# Nanobody design review: a Bacteroidota protein-disulfide isomerase

A tryptophan, set just ahead of a Cys-Gly-Pro-Cys motif, was the landmark of the binding site on this target, a protein-disulfide isomerase from Bacteroidota.

Target sequence: MKRFIQNAILALFILGGYNGFAQAETTLVKLSVPVPDFNYELSPGKSQSISDLKGKTVLITFFATWCGPCRKELPHIQSDIYNKYKKNPKFELLIIGREHNWDEVNTFRTENKFTMPFYPDPERKIYSKFASQFIPRNFLISPEGRVIFSSIGFEAKDFSKLKEMIDSQLKKD

Starting nanobody: QLQLVESGGGLVQAGGSMRLSCAASRNIATDVVGWHRQAPGKQRELVAKIIGSSTWYADSVKGRFTISRDNTKNTVYLQMNSLKVEDTAVYYCAAGRPGDSRDYWGQGTQVTVSS

Computed backbone of the complex, before any changes:
Amino acid sequence: MKRFIQNAILALFILGGYNGFAQAETTLVKLSVPVPDFNYELSPGKSQSISDLKGKTVLITFFATWCGPCRKELPHIQSDIYNKYKKNPKFELLIIGREHNWDEVNTFRTENKFTMPFYPDPERKIYSKFASQFIPRNFLISPEGRVIFSSIGFEAKDFSKLKEMIDSQLKKD
Amino acid sequence: QLQLVESGGGLVQAGGSMRLSCAASRNIATDVVGWHRQAPGKQRELVAKIIGSSTWYADSVKGRFTISRDNTKNTVYLQMNSLKVEDTAVYYCAAGRPGDSRDYWGQGTQVTVSS
Repeated sequence: MKRFIQNAILALFILGGYNGFAQAETTLVKLSVPVPDFNYELSPGKSQSISDLKGKTVLITFFATWCGPCRKELPHIQSDIYNKYKKNPKFELLIIGREHNWDEVNTFRTENKFTMPFYPDPERKIYSKFASQFIPRNFLISPEGRVIFSSIGFEAKDFSKLKEMIDSQLKKD
Repeated sequence: QLQLVESGGGLVQAGGSMRLSCAASRNIATDVVGWHRQAPGKQRELVAKIIGSSTWYADSVKGRFTISRDNTKNTVYLQMNSLKVEDTAVYYCAAGRPGDSRDYWGQGTQVTVSS
């Protein structure tokens, strides 16, 4: 299968089909696997492990400040997800700035008037456990610590499915 | 579409210096440009980044590596001094263009630091 697809990719390289196959191969976690272990900074100098969030439904969103589709998605995350669930103790939102430091994520948050929390990943170490390229990336983690949703980019169908799955997870409580 | 080509890699003795170049096919003055490296069996990691005139360095290279940009040549450089064996890796240049959903990557250049 891959050999046949690679031969077709070589023939279609000029036609741009290669980018579609490369995008599909850039997600490093599969559905139903345990979430990769990582630490993230709650504030400068204070870190927390993703494993401390077991028992919660966790949305992990990777973005970059220069990313057009990220800038279109984030207002919808603020209004449709964060504002709806911010007081629910079984929900956690991790918006992670791939290759961004604290100054960059805080400036971005303030300039765009977001109230949801943003976190740095200045060395790309967190992102690299989940994906090799493309943003935005969304990963939904079950209370048991397993990946139950994954998306690339900002598409209306995927975003609607994400919202439905978060709501379903939180109503099981 | 942006193309990036790294050059300047090779074999160098520990304690030595090396300068990598990243030539871009188009203007990158407003892009976020970074140097990444991937050692065998390790994840690719960002070691230096430049945005406008602002720079950032990973702790493992701070004080030894310097990123710079020459917009007249559409080129970004990585000056690597006091090289260590643990700096051995394939080094990649990458650019994040405002408005895009992906960054653009070069093919990489091998840097080997011998003891």

The nanobody laid CDR3 beside that tryptophan, Trp66, while CDR2 and the framework met a charged surface including target Glu99, Glu104, Glu123 and Lys125. Numbering is sequential along each chain and follows no antibody scheme.

All structures and binding changes were computed predictions, not measurements. Each step made one change to the reference, the best design up to that point.

## Step 1: Ala58Val

Binder Ala58, in CDR2, rested against target Glu123. Per the model, Ala58Val probably lowered affinity sharply, and it was dropped. Valine still touched Glu123, so the contacts did not explain the loss, though branching so near the backbone may have fitted poorly.

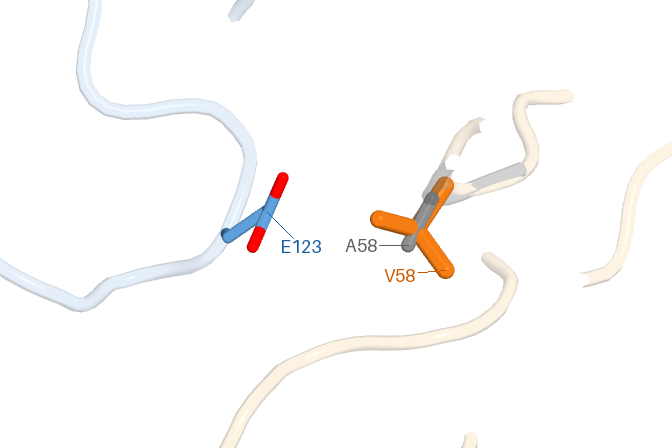
Ala58Val beside target Glu123, with the old side chain in gray, the new one in orange and target residues in blue. Each close-up shows one of several predicted models, with close polar atoms joined by dashes; the text follows the consensus of the predictions, so the two can differ.

## Step 2: Asp103Trp

In CDR3, Asp103 formed salt bridges with target Arg98 and Arg124, hydrogen-bonded to Gln133, and lay against Trp66 and near the like-charged Glu99. The binder was changed by Asp103Trp, and severe predicted impairment followed. The variant could not be placed on the target with confidence and was discarded. A bulky, neutral ring presumably could not replace a carboxylate shared by two arginines.

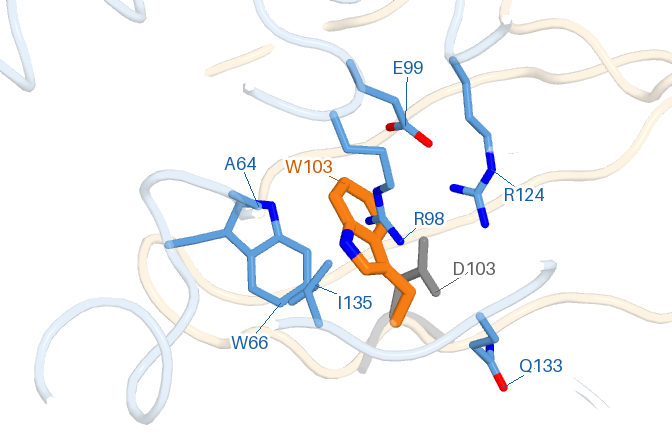
Asp103Trp laid onto the earlier design's pose, near target Trp66, Arg98, Arg124 and Gln133.

## Step 3: Arg97Leu

Arg97 of CDR3 only grazed target Trp66. Set against the reference, Arg97Leu was a weaker predicted binder and was not kept. Leucine grazed Trp66 too, while binder Asp100 lost its backbone hydrogen bond to target Gly68. The effect may have been indirect, acting through the shape of the loop.

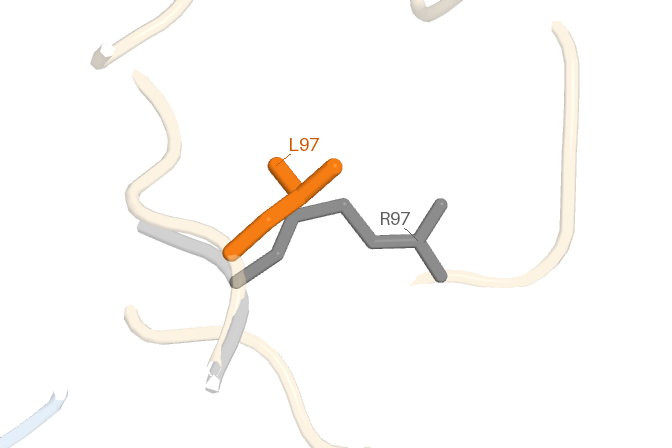
Arg97Leu, with no target residue close enough to be drawn.

## Step 4: Gly96His

Gly96, early in CDR3, had no side chain and made only marginal contact with target Trp66. The predicted effect of Gly96His on binding was positive, and the variant became the reference.

Histidine lay against target Trp66 and Glu99 and hydrogen-bonded to the latter. Binder Asp103 gained packing against Gln133 and no longer sat close to Glu99. Two hydrogen bonds disappeared, from binder His36 to target Glu99 and from binder Asp100 to target Gly68. A polar ring able to meet both an aromatic and an acidic neighbour probably outweighed those losses.

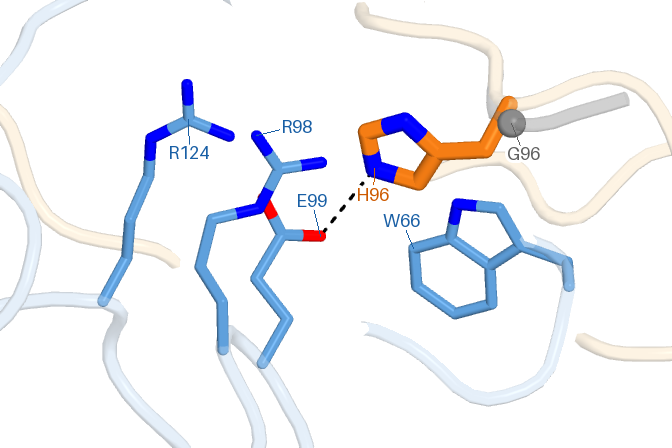
Gly96His among target Trp66, Arg98, Glu99 and Arg124.

## Step 5: Arg102Ile

CDR3 residue Arg102 leaned on target Phe134. According to the model, Arg102Ile probably reduced affinity, so arginine stayed. Isoleucine also reached Phe134, leaving no missing contact to blame. A hydrophobic, beta-branched residue may have suited the position less than a flexible chain with a polar tip.

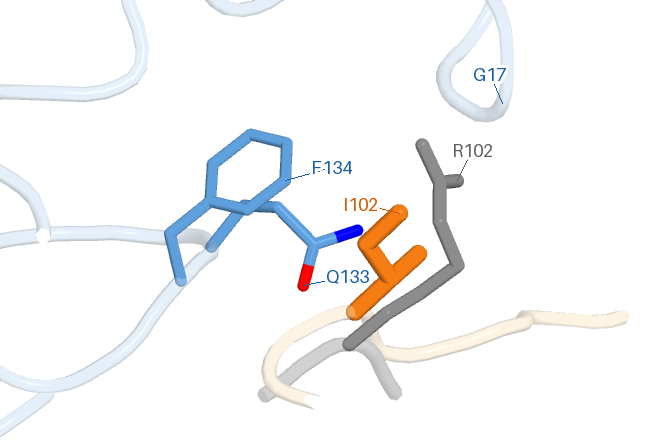
Arg102Ile near target Gln133 and Phe134.

## Step 6: Arg102Gln

Arg102Gln removed the charge from the same binder position, beside target Phe134. No net effect on predicted binding followed, and the reference stood. Glutamine preserved the contact, suggesting that it did not depend on a positive charge.

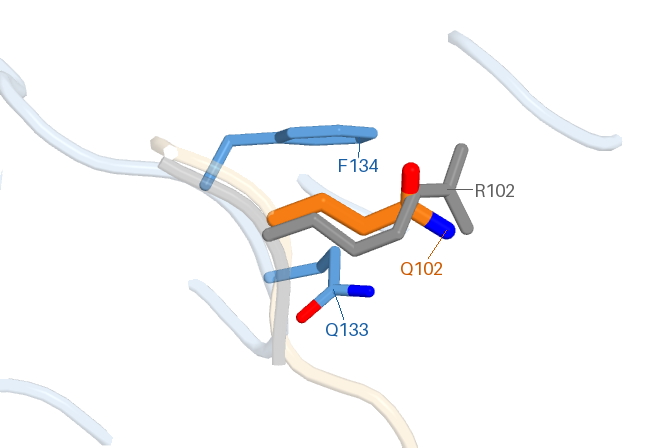
Arg102Gln near target Gln133 and Phe134.

## Step 7: Asp103Gly

Binder Asp103 still bridged target Arg98 and Arg124, and held Gln133 through packing and a backbone hydrogen bond. Compared with the reference, Asp103Gly was a far weaker predicted binder and was rejected. No reliable bound arrangement emerged. Since glycine added no bulk, the missing carboxylate was the likely cause shared with the tryptophan variant.

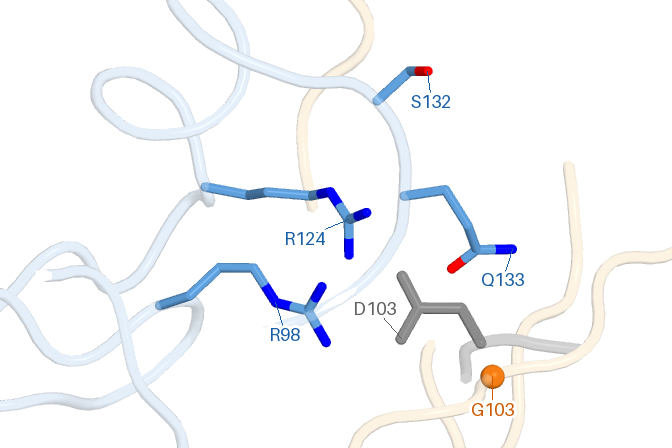
Asp103Gly laid onto the earlier design's pose, with target Arg98, Arg124, Ser132 and Gln133.

## Step 8: Ala58Tyr

Ala58Tyr put an aromatic ring where the binder's methyl group had met target Glu123. Its computed effect on binding was negative, and alanine was retained. Tyrosine kept the contact, so the cause was again unclear. The smaller valine had cost more against its own reference, which argued against size as the whole explanation.

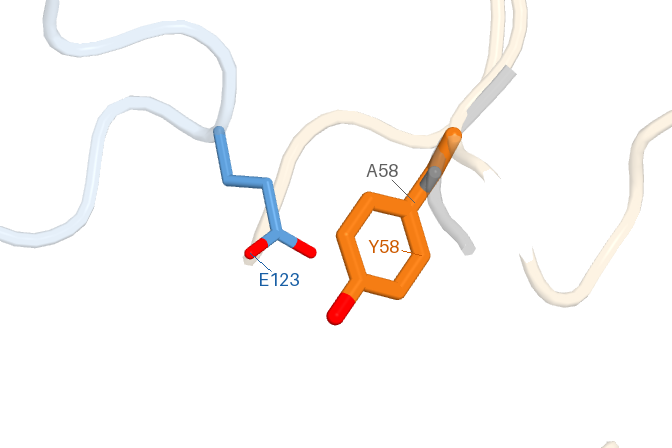
Ala58Tyr beside target Glu123.

## Step 9: Asp103His

Asp103His placed a polar ring at the binder position that engaged target Arg98, Arg124 and Gln133. The model indicated that it probably cut affinity steeply, and aspartate stayed. Once more the complex could not be modelled with confidence. Histidine can form hydrogen bonds but carries no negative charge, so polarity alone appeared insufficient for the arginine pair.

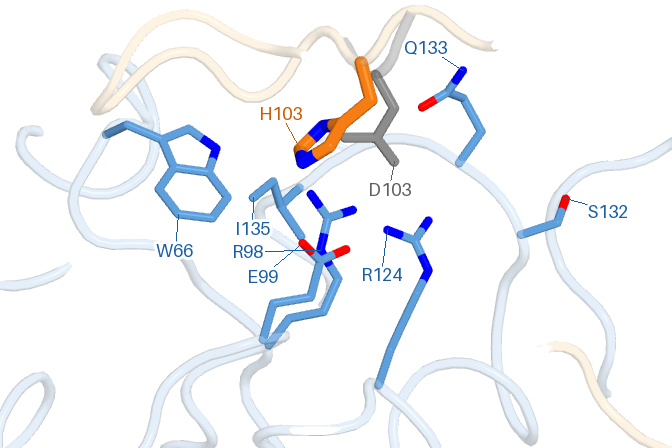
Asp103His laid onto the earlier design's pose, near target Trp66, Arg98, Arg124 and Gln133.

## Step 10: Asp100Gly

In the reference, CDR3 residue Asp100 only skimmed target Trp66, Cys67 and Gly68. The binder was changed by Asp100Gly. Predicted binding was enhanced, and this variant, still carrying His96, became the reference.

Gly100 restored the backbone-to-backbone hydrogen bond with target Gly68 that had been lost in step 4. Glycine allows backbone angles that other residues disfavor, which may have let the loop settle against the target's motif.

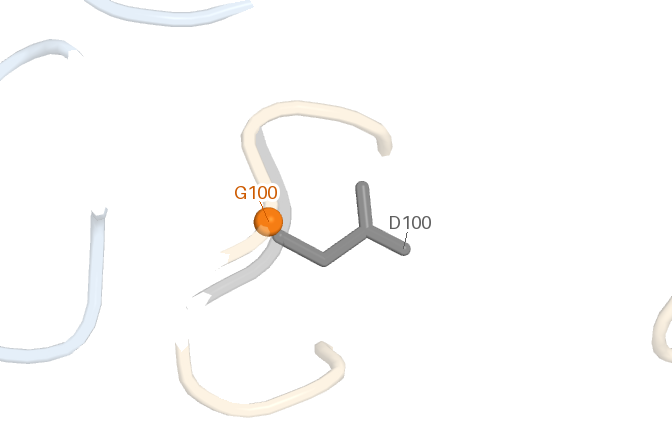
Asp100Gly, with no target residue close enough to be drawn.

## Step 11: Ser101Met

Ser101 in CDR3 touched target Pro69 and shared a backbone hydrogen bond with Ile135. Against the reference, Ser101Met was a roughly equivalent predicted binder and was not adopted. Methionine kept both interactions and reached target Phe134 and Gly153, while binder Trp56 gained contact with Glu123. The cost of ordering a flexible side chain may have offset the extra packing.

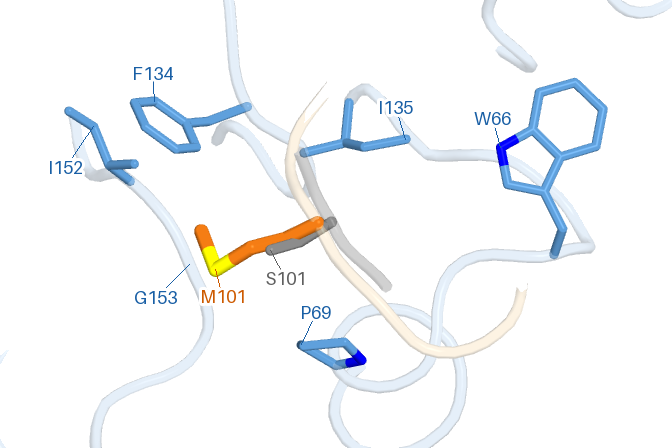
Ser101Met among target Pro69, Phe134, Ile135 and Gly153.

## Step 12: Gly99Ala

The backbone of CDR3 residue Gly99 hydrogen-bonded to those of target Trp66 and Gly68. The modelled effect of Gly99Ala on binding was negative, so glycine remained. Alanine made neither bond and only brushed Trp66, Gly68 and Pro69. Losing that backbone pairing plausibly accounted for the decline.

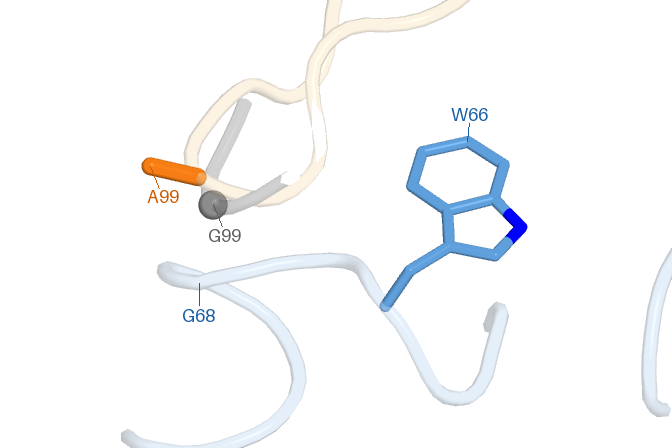
Gly99Ala beside target Trp66 and Gly68.

## Step 13: Gly99Phe

Gly99Phe put a much larger side chain on the binder residue paired with target Trp66 and Gly68. Per the model, it probably left affinity about the same, and it was not carried forward. Phenylalanine retained both backbone bonds. The pairing therefore seemed to matter more than glycine itself, although the contacts did not reveal why alanine had disrupted it.

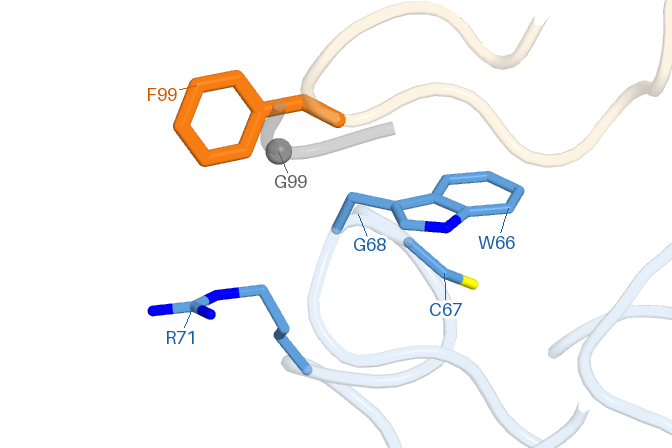
Gly99Phe near target Trp66, Cys67, Gly68 and Arg71.

## Step 14: His96Gln

Binder His96 lay against target Trp66 and Glu99, with a hydrogen bond to the glutamate. The change His96Gln brought no net shift in predicted binding, and histidine was kept. Glutamine packed against Trp66 and hydrogen-bonded to Trp66, Arg98 and Glu99. A ring was apparently optional, provided a polar side chain reached both the tryptophan and the glutamate.

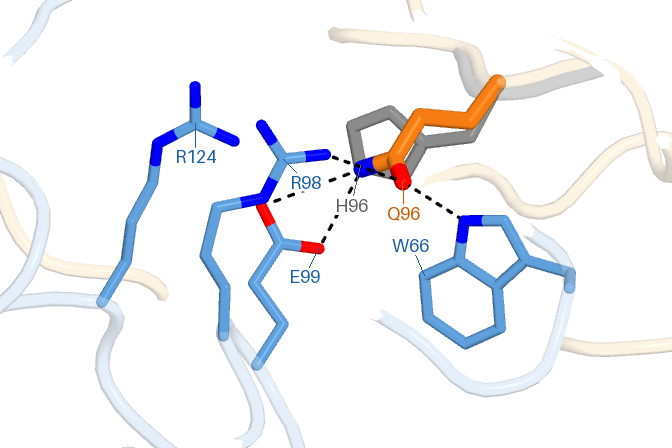
His96Gln, with the old binder laid onto the new pose, among target Trp66, Arg98, Glu99 and Arg124.

## Step 15: Arg102Lys

Arg102Lys exchanged one basic binder residue for another at the contact with target Phe134. The variant was predicted to bind about as well as the reference, which stayed in place. Lysine maintained the contact, and binder Trp56 picked up target Glu123. Its long, flexible chain probably served much as arginine's had.

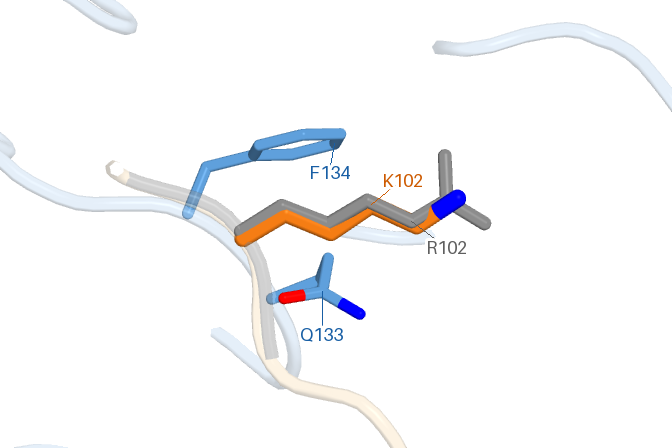
Arg102Lys near target Gln133 and Phe134.

## Step 16: Arg102Gln

Arg102Gln was tried again, now in a binder carrying Gly100, where the arginine still rested on target Phe134. Its predicted effect was neutral, and it was not retained. Glutamine again touched Phe134, supporting the inference that the charge was dispensable.

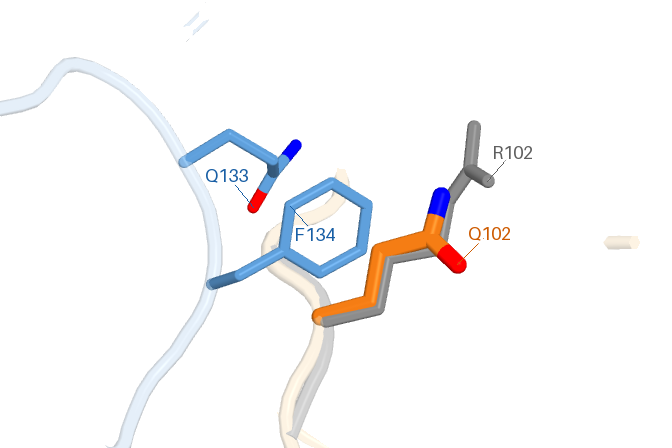
Arg102Gln beside target Gln133 and Phe134.

## Step 17: Ser54Lys

Ser54 in CDR2 had no persistent contact with the target. In the model, Ser54Lys probably did not alter affinity appreciably, and serine stayed. Lysine found no lasting partner either, so its charge likely lay too far from the target's acidic residues to matter.

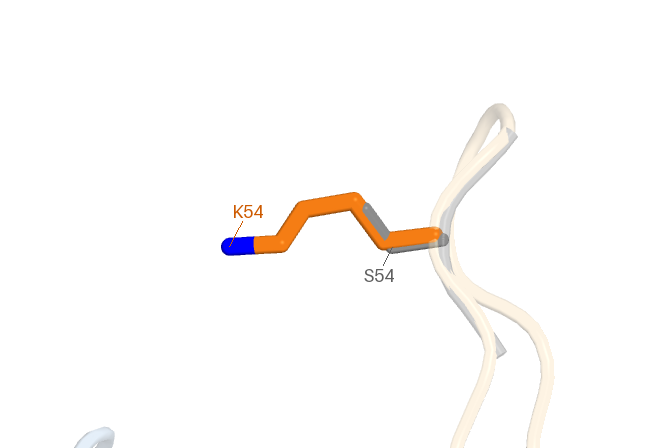
Ser54Lys, with no target residue close enough to be drawn.

## Step 18: Ser101Thr

Binder Ser101 sat against target Pro69, its backbone bonded to that of Ile135. Ser101Thr added a methyl group, with no net consequence for computed binding, and the reference was unchanged. Threonine preserved both interactions and also packed against Ile135. As with methionine, the shared backbone bond may have counted for more than added side-chain contact.

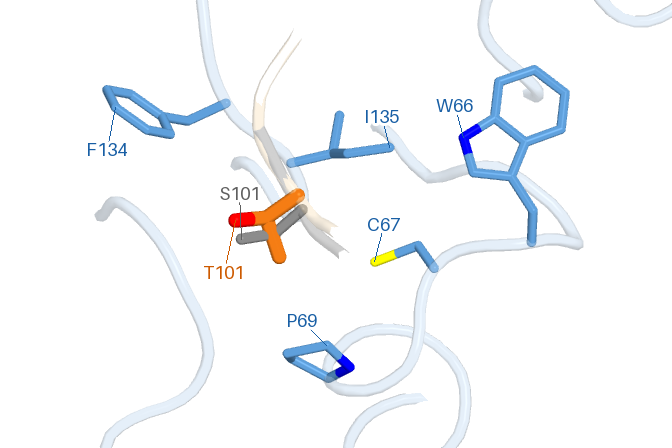
Ser101Thr among target Trp66, Pro69, Phe134 and Ile135.

## Gly96His + Asp100Gly

The best design carried Gly96His + Asp100Gly. It was predicted to bind far better than the starting nanobody, and its interface was modelled with confidence.

Final sequence: QLQLVESGGGLVQAGGSMRLSCAASRNIATDVVGWHRQAPGKQRELVAKIIGSSTWYADSVKGRFTISRDNTKNTVYLQMNSLKVEDTAVYYCAAHRPGGSRDYWGQGTQVTVSS

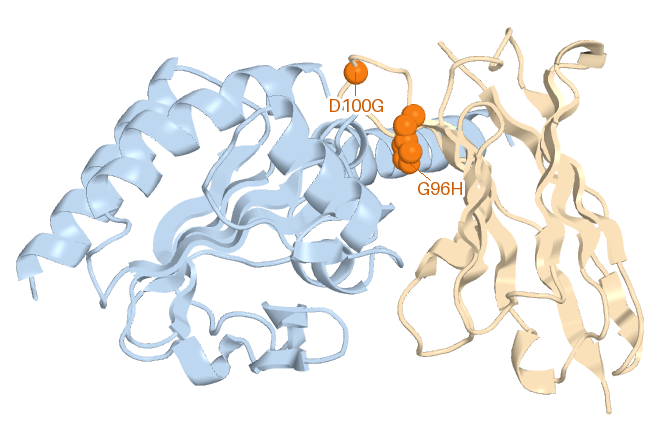
The whole final complex, with the target in pale blue, the binder in pale orange and the changes Gly96His + Asp100Gly as orange spheres.

## What this target wanted from a binder

Above all, the predictions favored aspartate at binder position 103, facing target Arg98 and Arg124. At position 96 they favored histidine or glutamine, polar side chains that packed against target Trp66 and hydrogen-bonded to Glu99.

Binder positions 99 to 101 appeared to work mainly through backbone bonds to target Trp66, Gly68 and Ile135. Glycine or phenylalanine served at 99, glycine was preferred to aspartate at 100, and serine, threonine and methionine were comparable at 101. Position 102, against target Phe134, accepted the flexible, polar-tipped arginine, lysine and glutamine.

Outside CDR3, alanine was the favored residue among those tried at 58. Binder Val32, Leu46, Trp56 and Trp105 supplied packing, while binder Glu45 and Lys49 formed salt bridges with target Lys125 and Glu104, respectively. These six were never varied, so their individual importance remained untested.

The predictions argued most strongly against replacing Asp103 or putting valine at 58, and also against tyrosine at 58, leucine at 97, alanine at 99 and isoleucine at 102. They favored a binder that satisfied the arginine pair, filled the space beside Trp66 with a polar side chain and kept its CDR3 backbone paired with the target's.